The target is a bacterial phosphoesterase.

Target sequence: MPWPRSRPSSRGARSAPGTRSCSPSPGTGSRRRRGERVLIGLVSDTHDHLDHLRRALVLCRRRGAELILHAGDFVSPFTAEPFRELDLRVIGVYGNNDGDKLHLRERFSGVGELHFGPHEIELAGRQIVLLHEPRALEALVASGRYALVVYGHTHRPEVRPGLPVVVNPGECAGWLTNRPTCAVVDLATLRAEVLDLG

Starting nanobody, numbered sequentially along the chain: QVQLQESGGGLVEAGGSLRLSCLGSGLYAILYRMGWFRQAPGKEREFVASIRLLSGSTNYADSVKGRFTISRDNAKNTVYLQMSSLKPEDTAVYYCAGREYGGTDVWGQGTQVTVSS

Computed backbone of the complex, before any changes:
Amino acid sequence: MPWPRSRPSSRGARSAPGTRSCSPSPGTGSRRRRGERVLIGLVSDTHDHLDHLRRALVLCRRRGAELILHAGDFVSPFTAEPFRELDLRVIGVYGNNDGDKLHLRERFSGVGELHFGPHEIELAGRQIVLLHEPRALEALVASGRYALVVYGHTHRPEVRPGLPVVVNPGECAGWLTNRPTCAVVDLATLRAEVLDLG
Amino acid sequence: QVQLQESGGGLVEAGGSLRLSCLGSGLYAILYRMGWFRQAPGKEREFVASIRLLSGSTNYADSVKGRFTISRDNAKNTVYLQMSSLKPEDTAVYYCAGREYGGTDVWGQGTQVTVSS
């Protein structure tokens, strides 16, 4: 059942008009006609640094991501406001420094969902697990169940390519590391990239 | 991982009003767009209205513009269809649908709307 096409609201990348490609016969009933990217943003350890969080979300949105995974350590319930301001959805897990979990959950109502980790998500046919502390990380990797594993806590960005791809988006705040980062991943290709926030 | 449940259908006289509700459960945040479709007996299922969940941007089929309003309450994981000035031609089973990031669709089981003349 086709949905009417909505107008793109983002300035995301599109196929260049007028480029003549040797398209095979148009497929009917297939969703592979345009090689659509499914970009999501990854942030962690935002530690109430709302300015750096806003930078991360702007970068993710400019890349075309409309859903963000947060791997924990929000700290302040006001962390919900940049997501609301930038029209971005969030699914997150609590970190070890998230003491006010009920107020966090309440504040994110309508914008996102917060869960105890490990938390499993299926998107675009990919099984994803999101966690904060990496105590179970290698067991989750070895299980063979996931395409993407996202974790936080260490404040060190990591991209481990493969199946699963393993990503730590690093410390968004930069309080500890003086290197604020986030990441993006394309669920169609499982390619991930760490982004420095400056 | 997401389930959709419609409610609010029923019998109404022409010119009347009904409000349909669609409640989502499970991991609702993976949906970026919700909508309503309808299917009359012997006809193909057709688009009625849609809404993007965060921005609130809406789209309507020409046959319902000015008469139907789609809205959402993200805190309740609910989308509504307010139907006014109902006509016998609006008689159909109304289906709620949600679109996940990545293009997969989720469907409810439908609710009957019958408009008598």

All structures and changes in binding described here are computed predictions, not measurements.

## Position 31

If we put alanine in place of the binder's Leu31, do we lose affinity? Yes, predicted affinity falls sharply, and no reliable complex emerges. Leu31, in CDR1, hydrogen-bonds through its backbone to target Arg89. Alanine could make the same bond, so that contact does not explain the loss; the larger side chain may support the loop's shape. The starting design remains the reference.

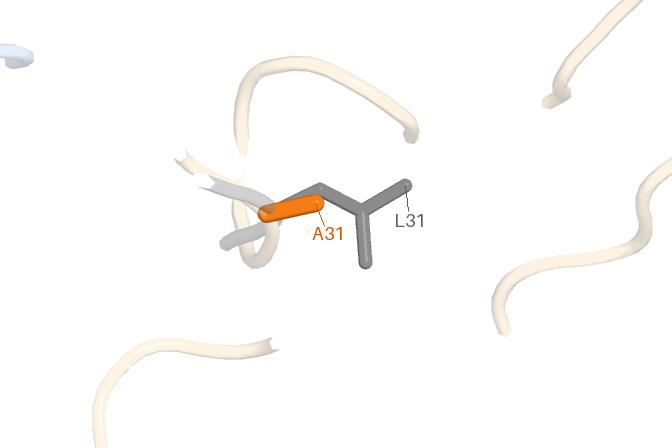
Alanine (orange) in place of Leu31 (gray), with no target residue (blue in these close-ups) near enough to draw. Only one of the repeated predictions is pictured each time, with dashes for its possible hydrogen bonds; the text counts only contacts that most of the models share.

## Positions 52 and 100

If you tried asparagine in place of both Arg52 and Glu100 in the binder, what would you anticipate? A large improvement in predicted binding. In CDR2, position 52 gives up its salt bridge to target Glu66. In CDR3, Asn100 settles against target Leu123, whereas glutamate only grazed target Glu122. Binder Ser55 and Tyr101 each lose a hydrogen bond. Better packing and removal of an acid near Glu122 may outweigh these losses, though the substitutions are not tested separately. This variant becomes the reference.

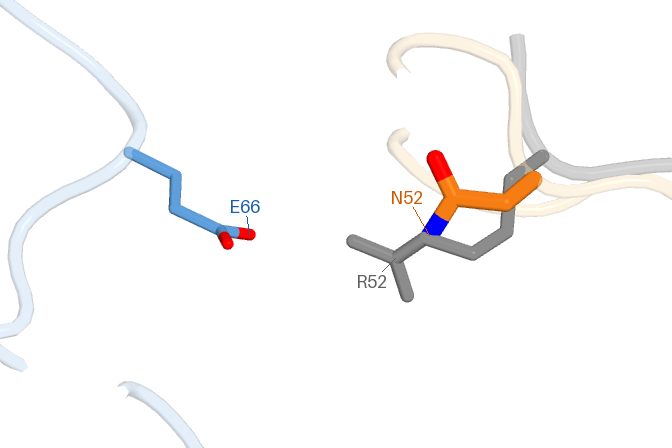
Asparagine in place of Arg52, with target Glu66.

## Position 102

Would you expect histidine in place of Gly102 to help this binder engage the target? No, it should hinder engagement severely, and the predicted placement becomes uncertain. This CDR3 glycine lightly brushes target Arg32, Val38, Leu123 and Ala124. A ring may not fit there, or the loop may need glycine's backbone freedom. The reference stands.

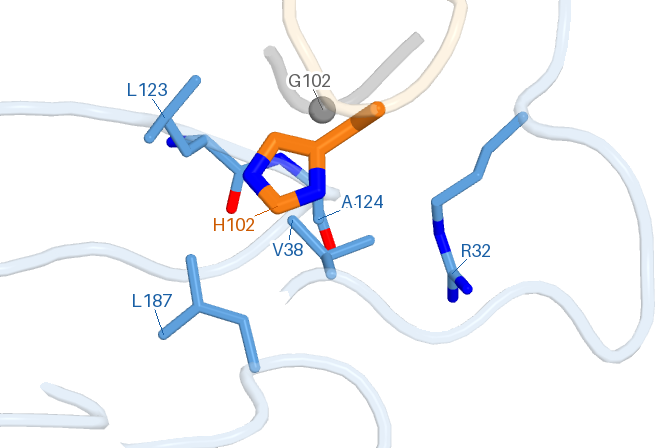
Histidine in place of Gly102, overlaid on the reference pose, with target Arg32, Val38, Leu123 and Ala124.

## Position 30

If we put lysine in place of the binder's Ile30, does affinity suffer? Yes, the predicted drop is steep, with no dependable binding mode. Ile30, in CDR1, rests against target Leu123. Lysine probably brings a charge into a hydrophobic contact that cannot compensate for it. Isoleucine stays.

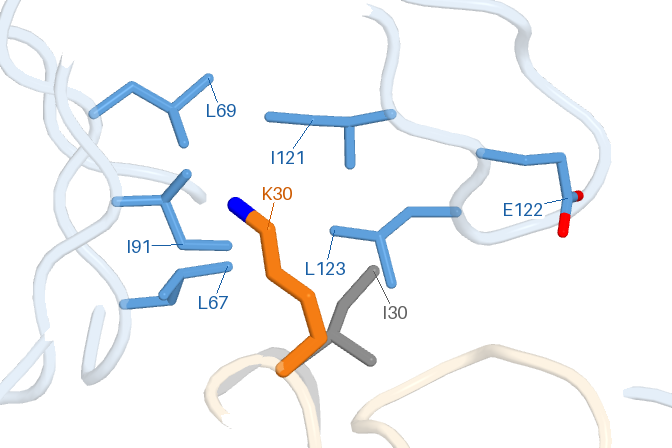
Lysine in place of Ile30, overlaid on the reference pose, with target Leu67, Ile91, Ile121 and Leu123.

## Position 97

What would you anticipate from aspartate in place of the binder's Ala97? A large decline in predicted binding, without a credible docked arrangement. Ala97, at the start of CDR3, lies against target Trp3. A small nonpolar group suits that ring, whereas a carboxylate would likely lose contact with water at considerable cost. The reference is unchanged.

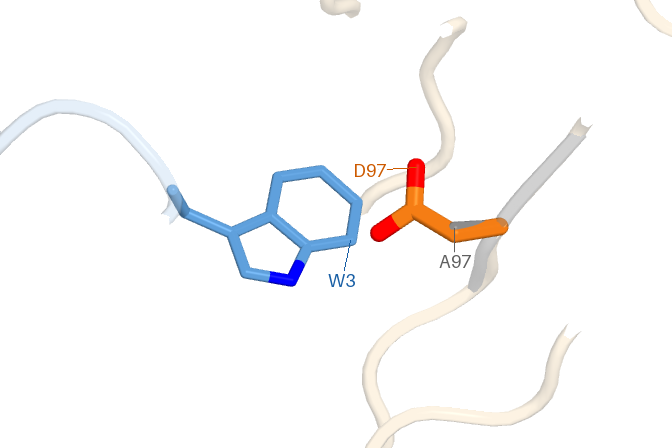
Aspartate in place of Ala97, overlaid on the reference pose, with target Trp3.

## Positions 33 and 100

Would you expect valine in place of Arg33, with aspartate in place of Asn100, to help the binder? Yes, it should help, by prediction. Position 33 in CDR1 still touches target Trp3, position 100 still meets target Leu123, and binder framework residue Asn74 gains a hydrogen bond to the backbone of target Gly110. Valine may offer the ring a better nonpolar surface, and aspartate keeps asparagine's shape, but neither can take the credit alone. Both carry forward into the new reference.

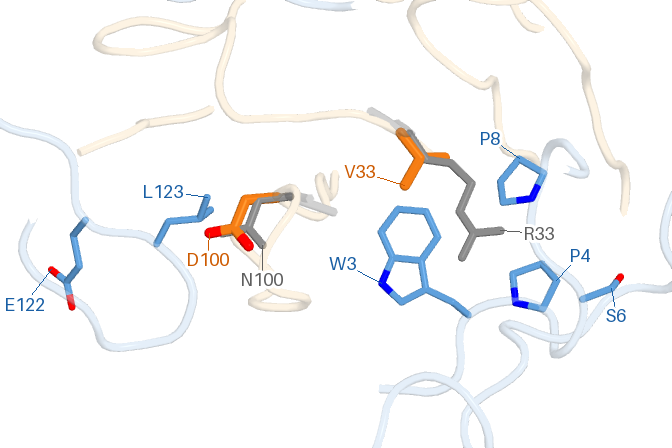
Valine in place of Arg33 and aspartate in place of Asn100, with target Trp3, Pro4, Glu122 and Leu123.

## Position 103

If we put leucine in place of the binder's Gly103, do we lose affinity? No, predicted affinity is about the same. This CDR3 glycine has no consistent partner, while leucine reaches target Glu36. The binder shifts, however, and its Tyr101 leaves target Leu123, so gain and loss may cancel. The substitution is not kept.

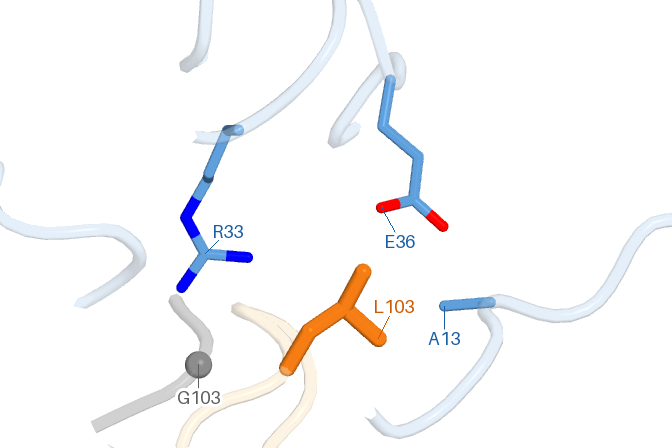
Leucine in place of Gly103, with target Ala13, Arg33 and Glu36.

## Positions 59 and 102

If you tried threonine in place of Asn59 and proline in place of Gly102, how would the binder fare? Predicted binding declines heavily, and the binder docks differently. Position 59 in CDR2, previously without a stable contact, meets target Pro4. Position 102 moves from target Val38, Leu123 and Ala124 to Asp51 and Arg54. Given the histidine result, replacing glycine with rigid proline is the likelier cause, though it is not isolated. Neither substitution is retained.

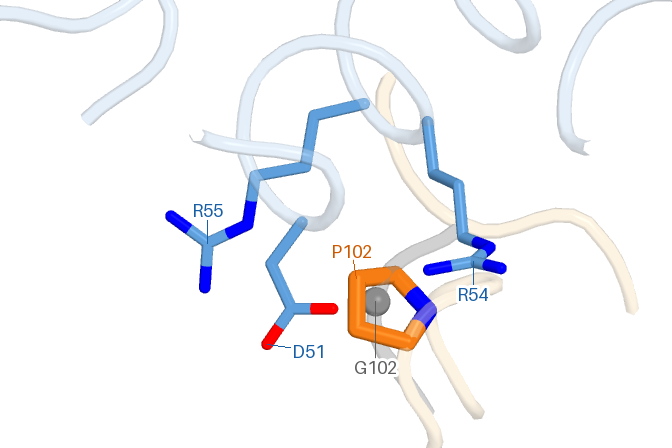
Proline in place of Gly102, with the old binder overlaid on the new pose, beside target Asp51, Arg54 and Arg55.

## Positions 54 and 105

Should lysine in place of Leu54, with glutamate in place of Asp105, help the binder engage? No, the pair is predicted to hinder it greatly. In CDR2, Leu54 nestles against target Asp87, Leu88 and Arg89; lysine adds a hydrogen bond to the Asp87 backbone but loses Leu88. In CDR3, Asp105 both touches and hydrogen-bonds to target Trp3, which the longer glutamate only skims.

The binder shifts, and its Ala29, Ile30 and Arg45 lose contacts with target Arg89, Leu123 and Met1, respectively. Either substitution could be responsible, and the reference holds.

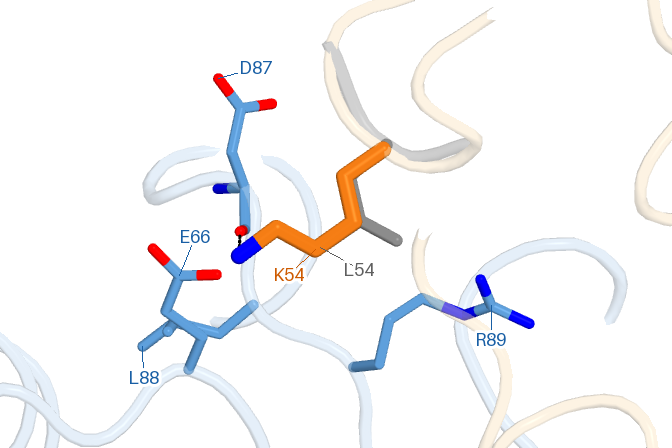
Lysine in place of Leu54, with the old binder overlaid on the new pose, beside target Glu66, Asp87, Leu88 and Arg89.

## Positions 99 and 102

If we put serine in place of Arg99 and isoleucine in place of Gly102, does the binder lose affinity? Yes, predicted affinity plunges, and no trustworthy pose remains. Arg99, in CDR3, leans on target Trp3 but lies near the like-charged target Arg33. Serine would ease that repulsion while sacrificing packing. Isoleucine adds bulk near target Val38, Leu123 and Ala124, and losing Gly102 may again be enough to explain the result. Both are discarded.

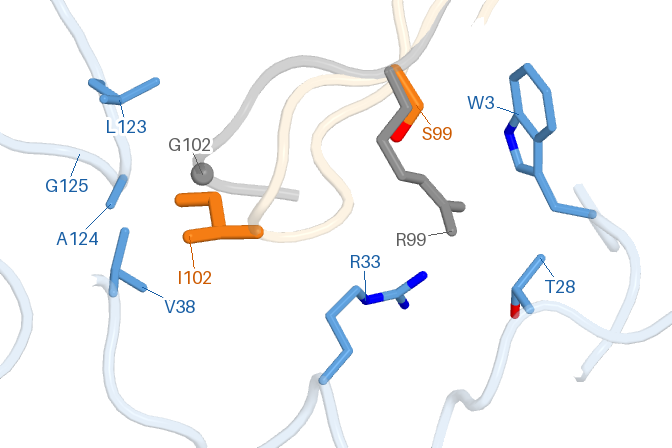
Serine in place of Arg99 and isoleucine in place of Gly102, overlaid on the reference pose, with target Trp3, Arg33, Val38 and Leu123.

## Positions 57 and 105

What would you anticipate from isoleucine in place of Ser57 and serine in place of Asp105 in the binder? A large predicted decline, with the complex left uncertain. Ser57, in CDR2, has no lasting target contact, whereas Asp105 hydrogen-bonds to target Trp3. Serine may be too short for that bond, as glutamate may be too long, but both appear only alongside another substitution. The reference stays.

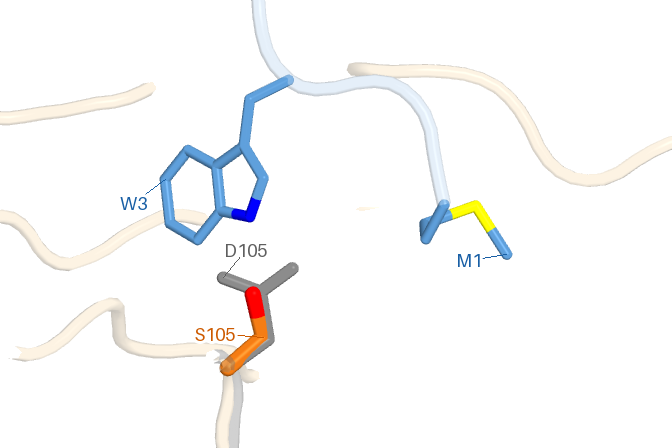
Serine in place of Asp105, overlaid on the reference pose, with target Met1 and Trp3.

## Positions 31 and 103

Would you expect valine in place of Leu31, with glutamate in place of Gly103, to help the binder? No, predicted engagement is much poorer, and no convincing placement is found. Leu31 contributes its backbone bond to target Arg89, while Gly103 has no regular partner. Since alanine at 31 is harmful and leucine at 103 is tolerated, shortening Leu31 is the stronger suspect, although the new charge may also matter. Neither carries forward.

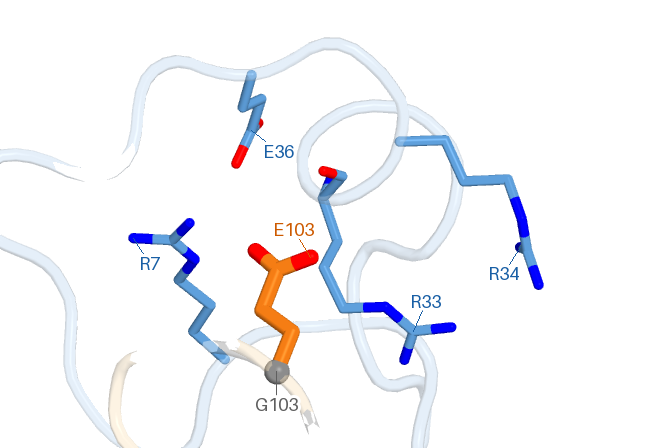
Glutamate in place of Gly103, overlaid on the reference pose, with target Arg7, Arg33, Arg34 and Glu36.

## Positions 33 and 100 again

If we put threonine in place of the binder's Val33 and tyrosine in place of its Asp100, do we lose affinity? Yes, the computed loss is large, and the docking becomes unreliable. The reference residues contact target Trp3 and Leu123, respectively. Threonine's hydroxyl may suit the ring less than valine's methyl does, and tyrosine may be too bulky beside Leu123. These effects cannot be separated, and the reference is kept.

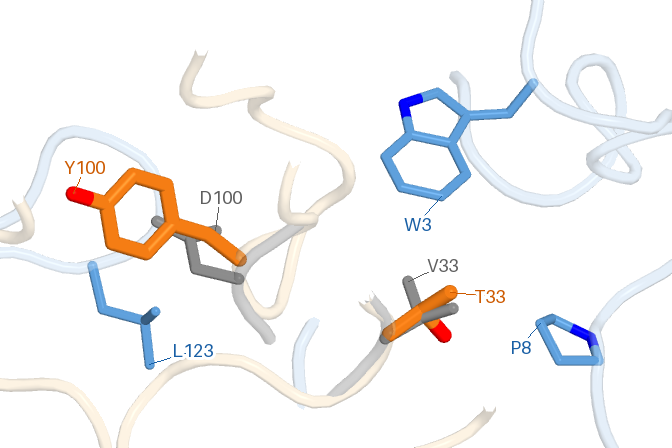
Threonine in place of Val33 and tyrosine in place of Asp100, overlaid on the reference pose, with target Trp3, Pro8 and Leu123.

## Position 52

If you tried arginine in place of the binder's Asn52, what would you anticipate? An improvement in predicted binding. Asparagine has no steady partner, while arginine is long and positive enough to restore the salt bridge to target Glu66. The pose shifts, and binder Leu54 gains contact with target Val111. This suggests that the earlier paired gain came from position 100, although the surrounding sequence has since changed. This variant becomes the reference.

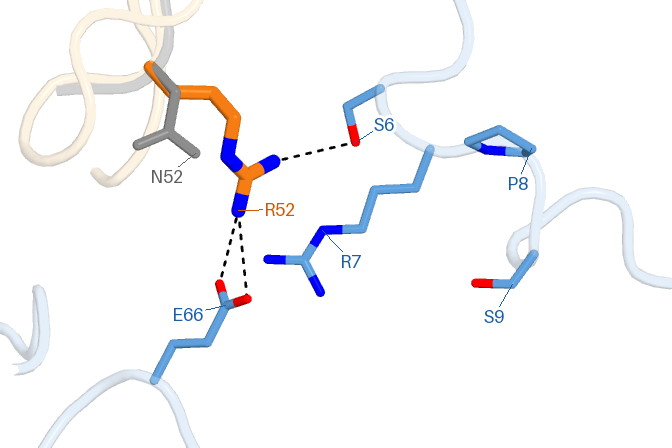
Arginine in place of Asn52, with target Ser6, Arg7, Pro8, Ser9 and Glu66.

## Positions 100 and 101

Would glycine in place of Asp100, with asparagine in place of Tyr101, help the binder engage? No, it is predicted to hinder engagement greatly. Position 100 loses target Leu123. Tyr101 spans target Glu66, Leu67, Arg89 and Leu123, but asparagine reaches only the first two.

As the binder shifts, its Leu27 leaves target Ile91 and Ile121, and its Tyr28 loses a backbone bond to target Glu113. New contacts from binder Tyr32, Arg52 and Ser55 to target Glu66 or Asp87 apparently cannot compensate. Neither substitution is kept.

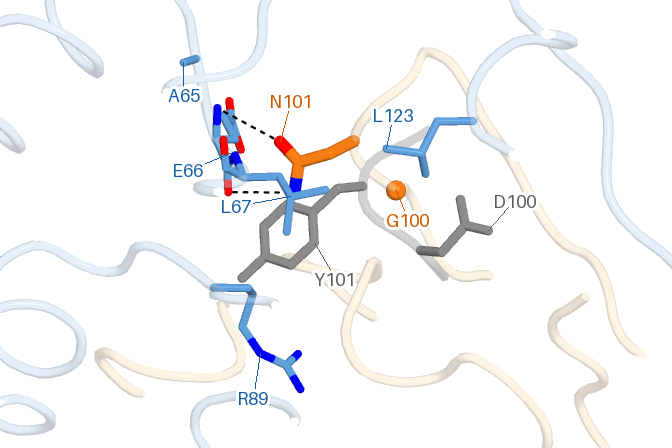
Asparagine in place of Tyr101 and glycine in place of Asp100, with target Glu66, Leu67, Arg89 and Leu123.

## What the predictions favor

The best design has valine in place of Arg33 and aspartate in place of Glu100, with Arg52 restored. Its modelled interface is confident, and it is predicted to bind far better than the starting nanobody.

Final sequence: QVQLQESGGGLVEAGGSLRLSCLGSGLYAILYVMGWFRQAPGKEREFVASIRLLSGSTNYADSVKGRFTISRDNAKNTVYLQMSSLKPEDTAVYYCAGRDYGGTDVWGQGTQVTVSS

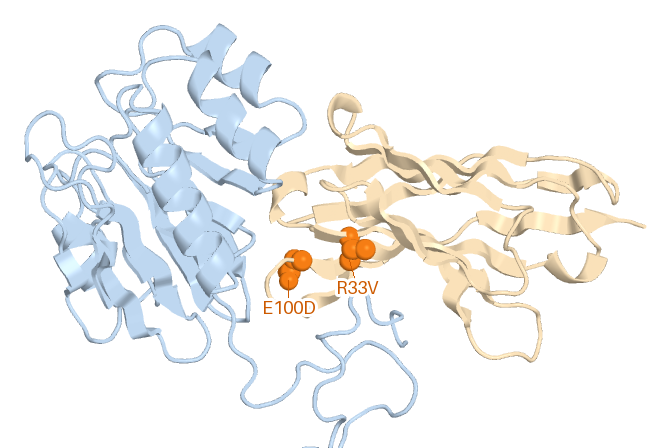
The final complex, with the target pale blue, the binder pale orange and side chains that differ from the start as orange spheres.

The predictions favor a close fit around target Trp3, with nonpolar Val33 and small Ala97 from the binder, alongside Phe37, Ser50, Arg99 and the hydrogen-bonding Asp105. Around target Leu123, they favor hydrophobic Ile30, a short aspartate or asparagine at 100, and the broad ring of Tyr101.

Binder Leu27 covers target Ile91 and Ile121, while the CDR1 backbone bonds to target Arg89 and Glu113. In CDR2, positive Arg52 pairs with target Glu66, and hydrophobic Leu54 lies against target Leu88 and Val111.

In the binder, the predictions argue against lysine at 30, aspartate at 97, shortening Leu31 and replacing Gly102. Evidence from paired substitutions also discourages altering Asp105, shrinking Tyr101 or using tyrosine or glycine at 100.